The target is a sugar hydrolase from Actinomycetes, possibly a single domain of it: MLTSPARHVVAAALALASLGATSTPSAASHAQPRAVLAADGLPSAQDLLDAAQSCRRVSHGTFRASLPGHADVPVCRAGNAYVWRSSMSIDCDGRTAAQCSRSTDGDAFAPETAVDQSDGRPFNAATTPYVVLPRPDNPTWSYRDAGISPGDVAAVIYNGHVEYAVFADVGPRQQIGEASYATAAALGIDPDPSNGGTRGDVTYVLFPHTRPNPVESHYQAVQRGRAAAALLVSR

The starting binder is a nanobody: EVQLVESGGGLVQPGGSLTLSCAASGFTFSITRMAWYRQAPGKKRELVAYITSGGITDYMKSVKGRFTISRDNAKNSVYLQMNSLRAEDTAVYYCAAKRPLDPDSYWGQGTLVTVSS

Here is the predicted structure of the unmutated complex.
Amino acid sequence: MLTSPARHVVAAALALASLGATSTPSAASHAQPRAVLAADGLPSAQDLLDAAQSCRRVSHGTFRASLPGHADVPVCRAGNAYVWRSSMSIDCDGRTAAQCSRSTDGDAFAPETAVDQSDGRPFNAATTPYVVLPRPDNPTWSYRDAGISPGDVAAVIYNGHVEYAVFADVGPRQQIGEASYATAAALGIDPDPSNGGTRGDVTYVLFPHTRPNPVESHYQAVQRGRAAAALLVSR
Amino acid sequence: EVQLVESGGGLVQPGGSLTLSCAASGFTFSITRMAWYRQAPGKKRELVAYITSGGITDYMKSVKGRFTISRDNAKNSVYLQMNSLRAEDTAVYYCAAKRPLDPDSYWGQGTLVTVSS
């Protein structure tokens, strides 16, 4: 009996789509490549987007995707999950790395994350996927009031890809749509902290009570995130 | 109320040494990550070193090998031993605390270190 869920998930991979569908490639090919990358019985990017459509607004107003920017991002609820659709701005805060340092990020680099790893050190933005939530003392939507705890896992969906990322940092009161260098890189978004990111079409699905143990374990973030995503999809 | 009180700053010649101390109260010190930051005139505040509750340390590149952070949980205190001081180490040094799962950081008032001939 398998005790390594990640091997099954990874090994079941991304089963190739049979490309014999040359006669109808237009619509199916857009959906199928993204679905195949995530498909082996696991929630696909499209499954998550579909499940997130049944989403009731819970924020009092809207956040900005970037600063400066328009305040047009509400937070809504789908099942037990919280959902927003925004840009991705790159957060490179935490431990110094080749990709995330004062050398690469200048004065914008902060050597801390709001949530520490289990060993007490800050997260490493270059290697650990994480998402950023607004300071909870904002008037629009508070992760504390929502029952979200530090380390809870989000599915981050972009261009047919899904990455699982822990809540590890807190950003401005007015902004939602930041994620670590590693999150962006995993989704094929330019991860450069100064010039990277993307202007829209990123869906974030945050699952309460999914904190990995240890919190910095990406393997466990994926396992717990996928389990929560499967529950959301099957509702 | 969280309180952090730094001491031990002063004027020292290049190549000299100082020990900074920070006395902490108002929180459970033994489970808290402690840090030293510094801010030189006209520059942003920067992390110098931290020490976790379990004793893991890290240092900014320019001070590694010259500075040593340590803690004494019985005295609720954190220390920065600064050796081989250089003019560029001149700054106000701040003690900081980061409590587990608390996104806020807490700061002391700072102590001035001046390295000059």

The site is mostly loop. It includes target P111 to D116 and D119 to P122, the basic residues R135, R144 and R211, and the nonpolar P136, P150 and V170. Numbering runs sequentially along each chain rather than by an antibody scheme. All structures and binding changes here are computed predictions, not laboratory measurements.

At the start, binder R33 forms salt bridges with target E112 and D116, and binder D104 forms one with target R135. CDR2 lies along target D119 to P122, while framework Y37 and L47 meet target P111. Each variant is compared with the baseline, the best design up to that point.

## Variant 1: Y50W+P103M

Binder Y50, in CDR2, rests against target R121 and P122, and binder P103, in CDR3, touches target V170. Predicted affinity falls. The variant cannot be placed reliably, so no contacts explain the loss or show which larger side chain is responsible.

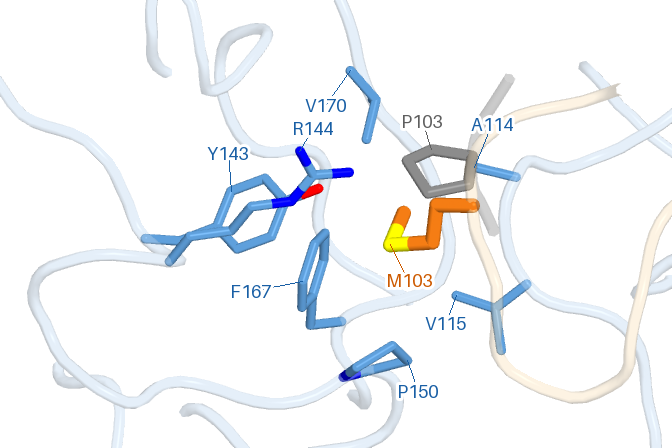
P103M near target A114, P150 and V170, with the old side chain gray, the new one orange and target residues blue. Only one of the repeated predictions is pictured each time, with dashes for its possible hydrogen bonds; some don't hold up in repeat predictions, and the text doesn't count them.

## Variant 2: T52S+L101Y

T52 in CDR2 contacts target G120, while L101 in CDR3 meets target P150. The pair of edits brings a steep fall in predicted affinity. No dependable pose emerges, and the lost methyl group cannot be judged apart from the added ring.

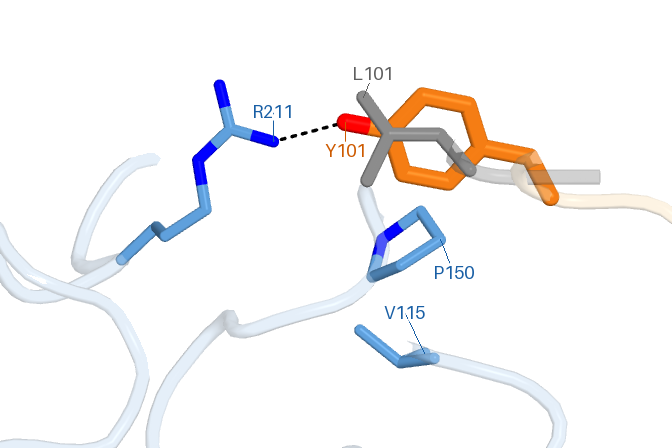
L101Y beside target V115, P150 and R211.

## Variant 3: R33Q

This edit neutralizes the CDR1 arginine that pairs with target E112 and D116 and touches target P122. Predicted affinity falls sharply, and the pose becomes uncertain. Glutamine can donate hydrogen bonds, but it probably cannot replace a positive charge between two carboxylates.

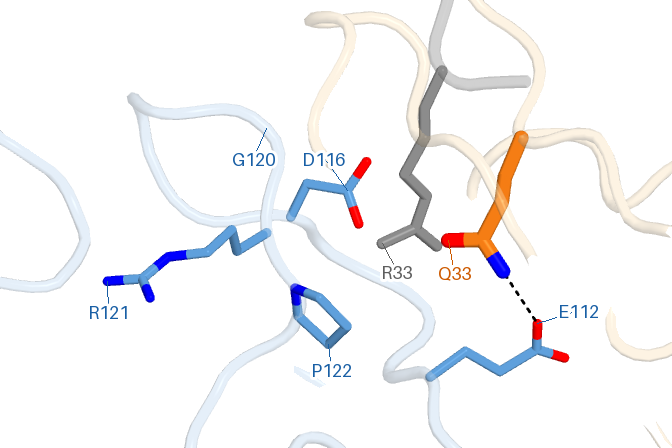
R33Q with target E112, D116 and P122.

## Variant 4: R99V+P103V

Both edits lie in CDR3, where R99 has no consistent target contact and P103 touches target V170. Predicted affinity rises, and this variant becomes the baseline.

Binder V103 now sits against target A114 and P150, while binder V99 still has no regular partner. Binder K98 gains contact with target D116, and binder D104 gains a salt bridge to target R144. Binder R33, K44 and L101 lose contact with target P122, D107 and P150, respectively. A better nonpolar fit at 103 is plausible, but neither edit is tested alone.

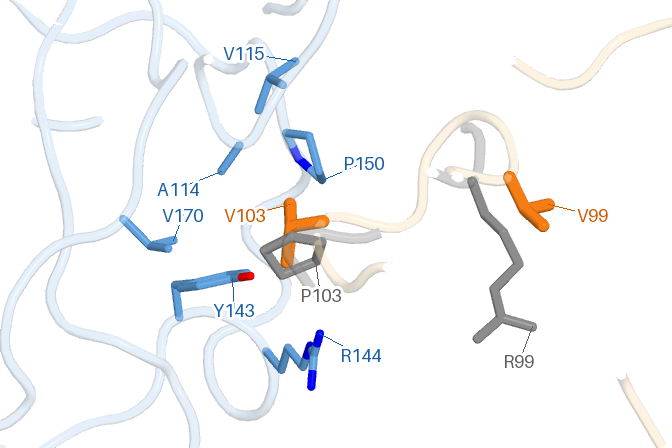
R99V+P103V, with target A114, R144, P150 and V170.

## Variant 5: D102L

D102 in CDR3 only grazes target A114 and R144. With leucine, predicted affinity is essentially unchanged, and the edit is not kept. The new side chain just brushes target A114, suggesting that this position is too peripheral to reward a hydrophobic group.

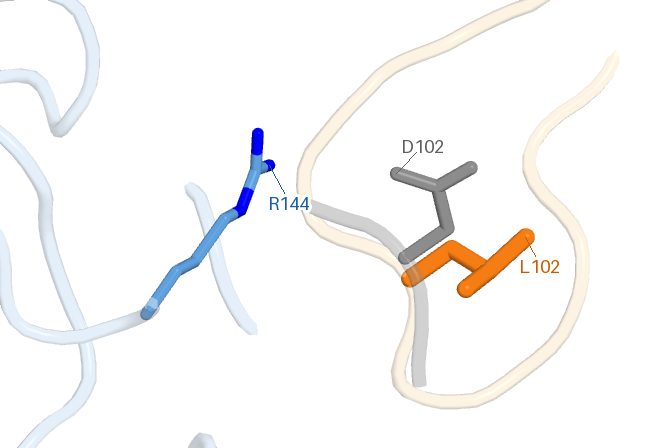
D102L near target R144.

## Variant 6: V103A

This edit shortens the binder valine that lies against target A114 and P150. The result is a fall in predicted affinity. Alanine makes only faint contact with target V170, and the pose shifts. Binder R33 and K44 recover their earlier contacts, but binder K98 loses its salt bridge to target D116 and its hydrogen bond to the target T113 backbone. Bulk at 103 may help hold CDR3 in place.

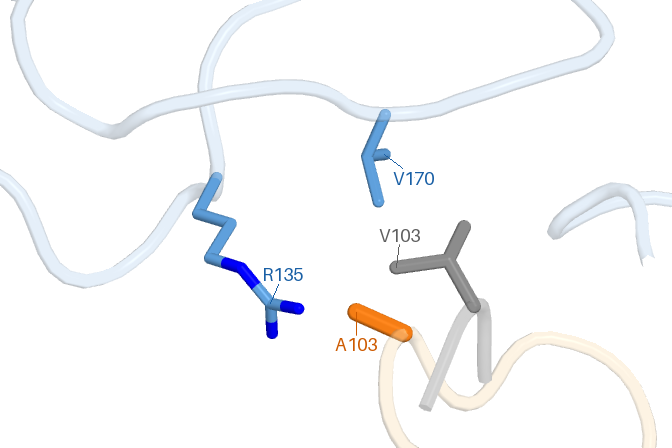
V103A near target R135 and V170, with the old binder laid onto the new pose.

## Variant 7: I56T+D104R

I56 in CDR2 leans on target R121, and D104 in CDR3 pairs with target R144. Predicted affinity falls a long way. Threonine still reaches target R121, whereas the new arginine finds no lasting partner. Reversing a charge beside target arginines is a likely cost, though the smaller, more polar residue at 56 may also contribute.

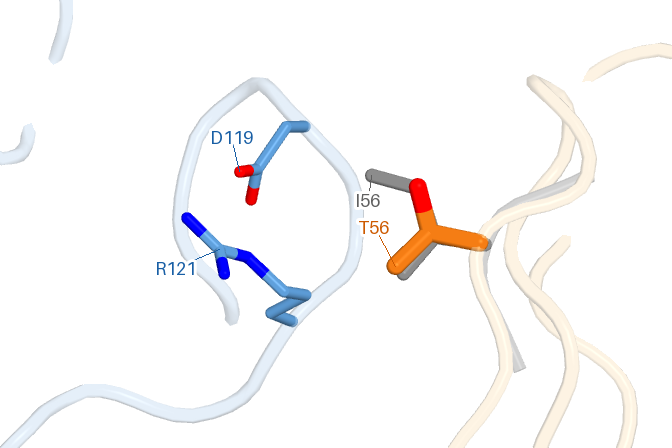
I56T beside target D119 and R121.

## Variant 8: R33Y

Tyrosine replaces the binder arginine that bridges target E112 and D116. A large fall in predicted affinity follows, with no trustworthy pose. As with glutamine, the missing positive charge is the likely cause, and an aromatic ring does not appear to compensate.

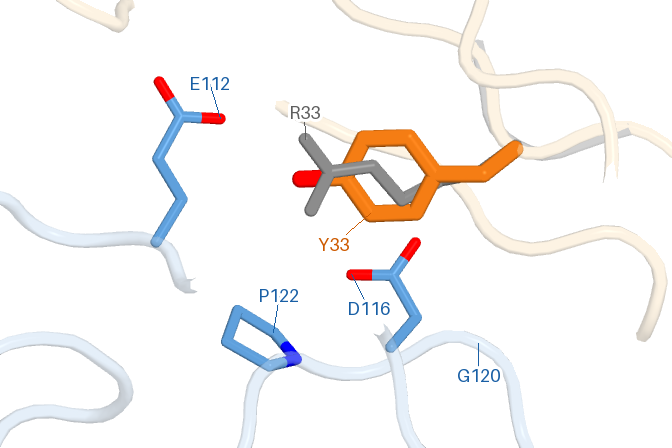
R33Y near target E112 and D116, with the variant laid onto the earlier design's pose.

## Variant 9: V103I

Binder V103, in contact with target A114 and P150, is lengthened by one carbon. Predicted affinity rises, so isoleucine enters the baseline. It keeps target A114 and contacts target P136 and V170 in place of P150. The longer branched chain probably fills this nonpolar patch better.

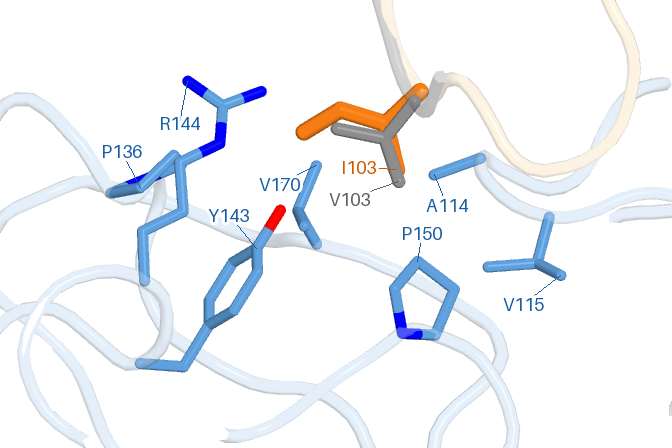
V103I among target A114, P136, P150 and V170.

## Variant 10: I56N

In this baseline, binder I56 lies against target D119 and R121. Changing it to asparagine makes predicted affinity fall sharply. The amide stays against target R121 and even hydrogen bonds to it, but the contact with target D119 is gone. The new bond may not repay the cost of removing water from an amide and giving up nonpolar packing.

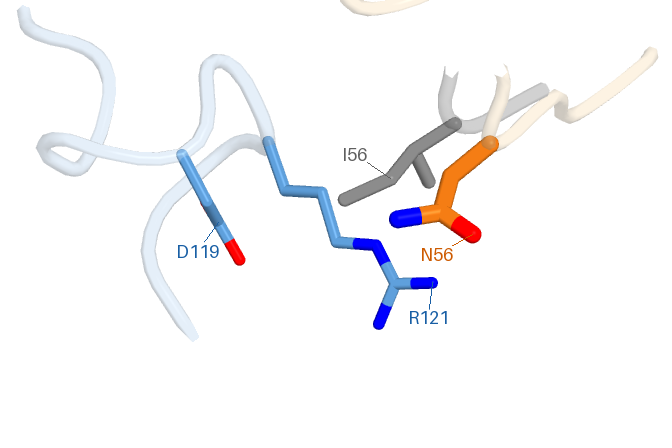
I56N with target D119 and R121.

## Variant 11: D104N

This edit keeps the shape of binder D104, the salt-bridge partner of target R144, while removing its charge. Predicted affinity falls heavily. Asparagine only skims target R135. Binder K98 loses contacts with target T113 and D116, and binder L101 leaves target R211, although binder R33 and K98 gain contacts elsewhere. With so little change in size, the negative charge is probably what matters.

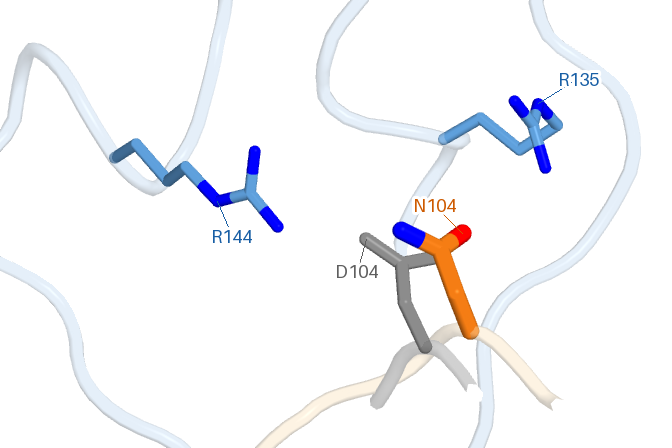
D104N near target R135 and R144.

## Variant 12: D102E

Binder D102 makes only glancing contact with target A114, and glutamate extends the same charge farther out. Predicted affinity rises, and the edit is carried forward. The side chain's own contact remains marginal, but binder D104 gains a salt bridge to target R135. The benefit may therefore be indirect, through the shape of CDR3.

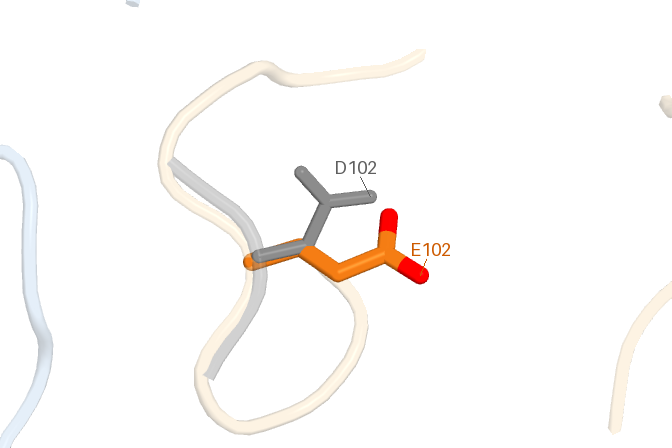
D102E, with no target residue close enough to be drawn.

## Variant 13: I103V+D104S

Binder I103 nestles against target A114 and P136, and binder D104 pairs with target R135. Together the edits produce a large fall in predicted affinity. Valine touches the nonpolar patch only lightly, and serine scarcely reaches target R144. Both losses fit the earlier single edits at these positions, though their shares are unknown.

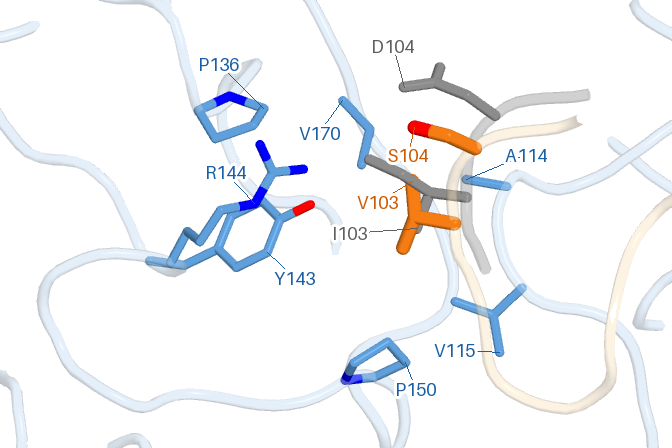
I103V+D104S with target A114, P136, R144 and V170.

## Variant 14: R33Y+Y50N

Binder R33 holds target E112 and D116, while binder Y50 lies on target P122. Predicted affinity falls far below the baseline, and the binder's placement is unresolved. R33Y is already very costly alone in an earlier baseline, so this says little about asparagine at 50.

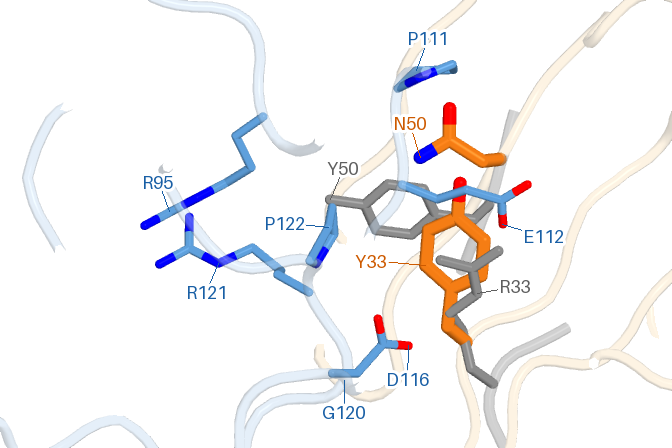
R33Y+Y50N near target E112, D116, R121 and P122.

## Variant 15: I56S+I103P

These edits replace two binder isoleucines, I56 against target R121 and I103 against target A114 and P136. Predicted affinity falls steeply. The pose shifts, leaving serine in faint contact with target R121 and proline with target R135. Binder K98 again loses contacts with target T113 and D116, while binder R33 gains target G120 and P122. Reduced nonpolar packing at both positions is a plausible cause.

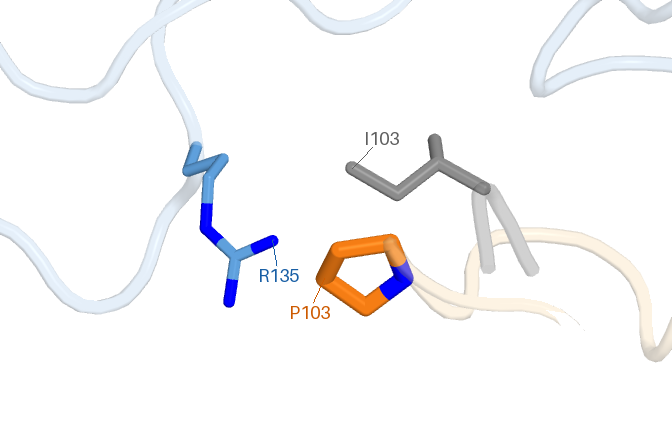
I103P near target R135, with the old binder laid onto the new pose.

## Variant 16: L101G

Glycine removes the CDR3 side chain that now rests on target R211. Predicted affinity holds about level, and the baseline keeps leucine. Glycine has no persistent contact, and binder Y37 and K98 lose some of theirs, while binder R33 adds target G120 and P122. These changes may offset one another, or the leucine may contribute little.

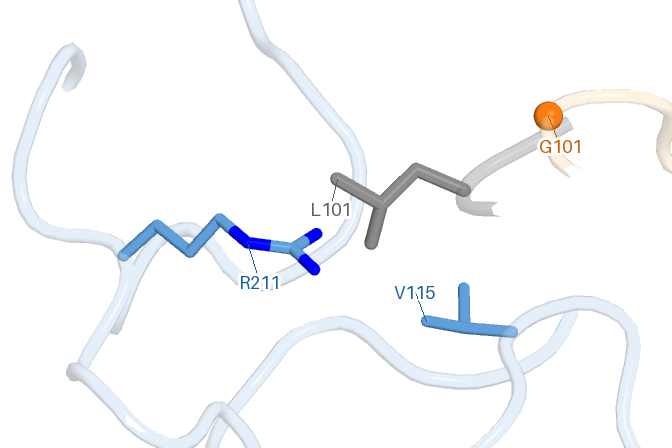
L101G beside target V115 and R211.

## Variant 17: T52Y+I56Q

In CDR2, T52 meets target G120 and I56 meets target R121. The fall in predicted affinity is large, and no reliable pose is available to explain it. Crowding by tyrosine and added polarity at 56 are both possible reasons.

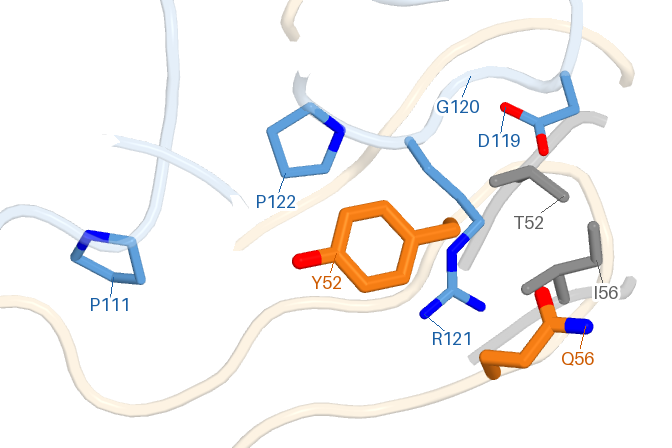
T52Y+I56Q along target D119, G120, R121 and P122.

## The resulting design

The best design is variant 12: EVQLVESGGGLVQPGGSLTLSCAASGFTFSITRMAWYRQAPGKKRELVAYITSGGITDYMKSVKGRFTISRDNAKNSVYLQMNSLRAEDTAVYYCAAKVPLEIDSYWGQGTLVTVSS

It differs from the start by R99V+D102E+P103I, all in CDR3. Its predicted affinity is much higher, and its interface is modelled with confidence.

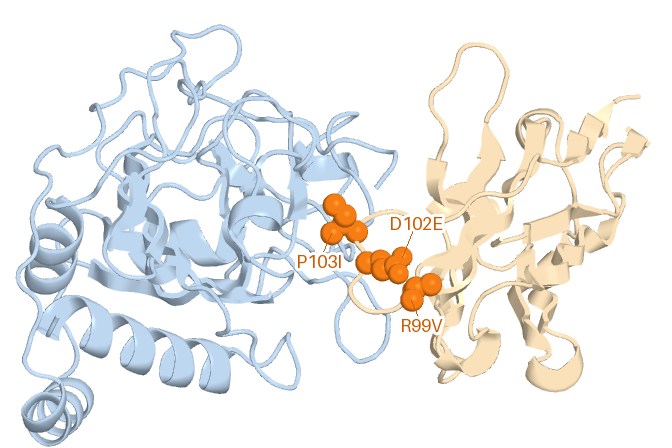
The whole final complex, with the target pale blue, the binder pale orange and the side chains of R99V+D102E+P103I as orange spheres.

## What this target wants

The predictions favor two charged anchors on the binder: arginine at 33 facing target E112 and D116, and aspartate at 104 near target R135 and R144. They also favor two branched nonpolar side chains. At binder 103, beside target A114 and P136, isoleucine outperforms valine, which outperforms alanine. At binder 56, isoleucine against target R121 is preferred even to an asparagine that adds a hydrogen bond.

Binder K98 is never edited, but its bonds to target D116 and the T113 and A114 backbone look worth preserving, as do the framework contacts of Y37, L47 and W107 with target E112, P111 and L2. Binder Y50 and T52 change only in losing pairs, so their individual needs remain open. Binder 101 and 102 are more tolerant, with glutamate favored at 102, and the separate value of V99 is unknown.

The predictions argue against removing the charge at binder 33 or 104, making 56 polar, or shrinking 103.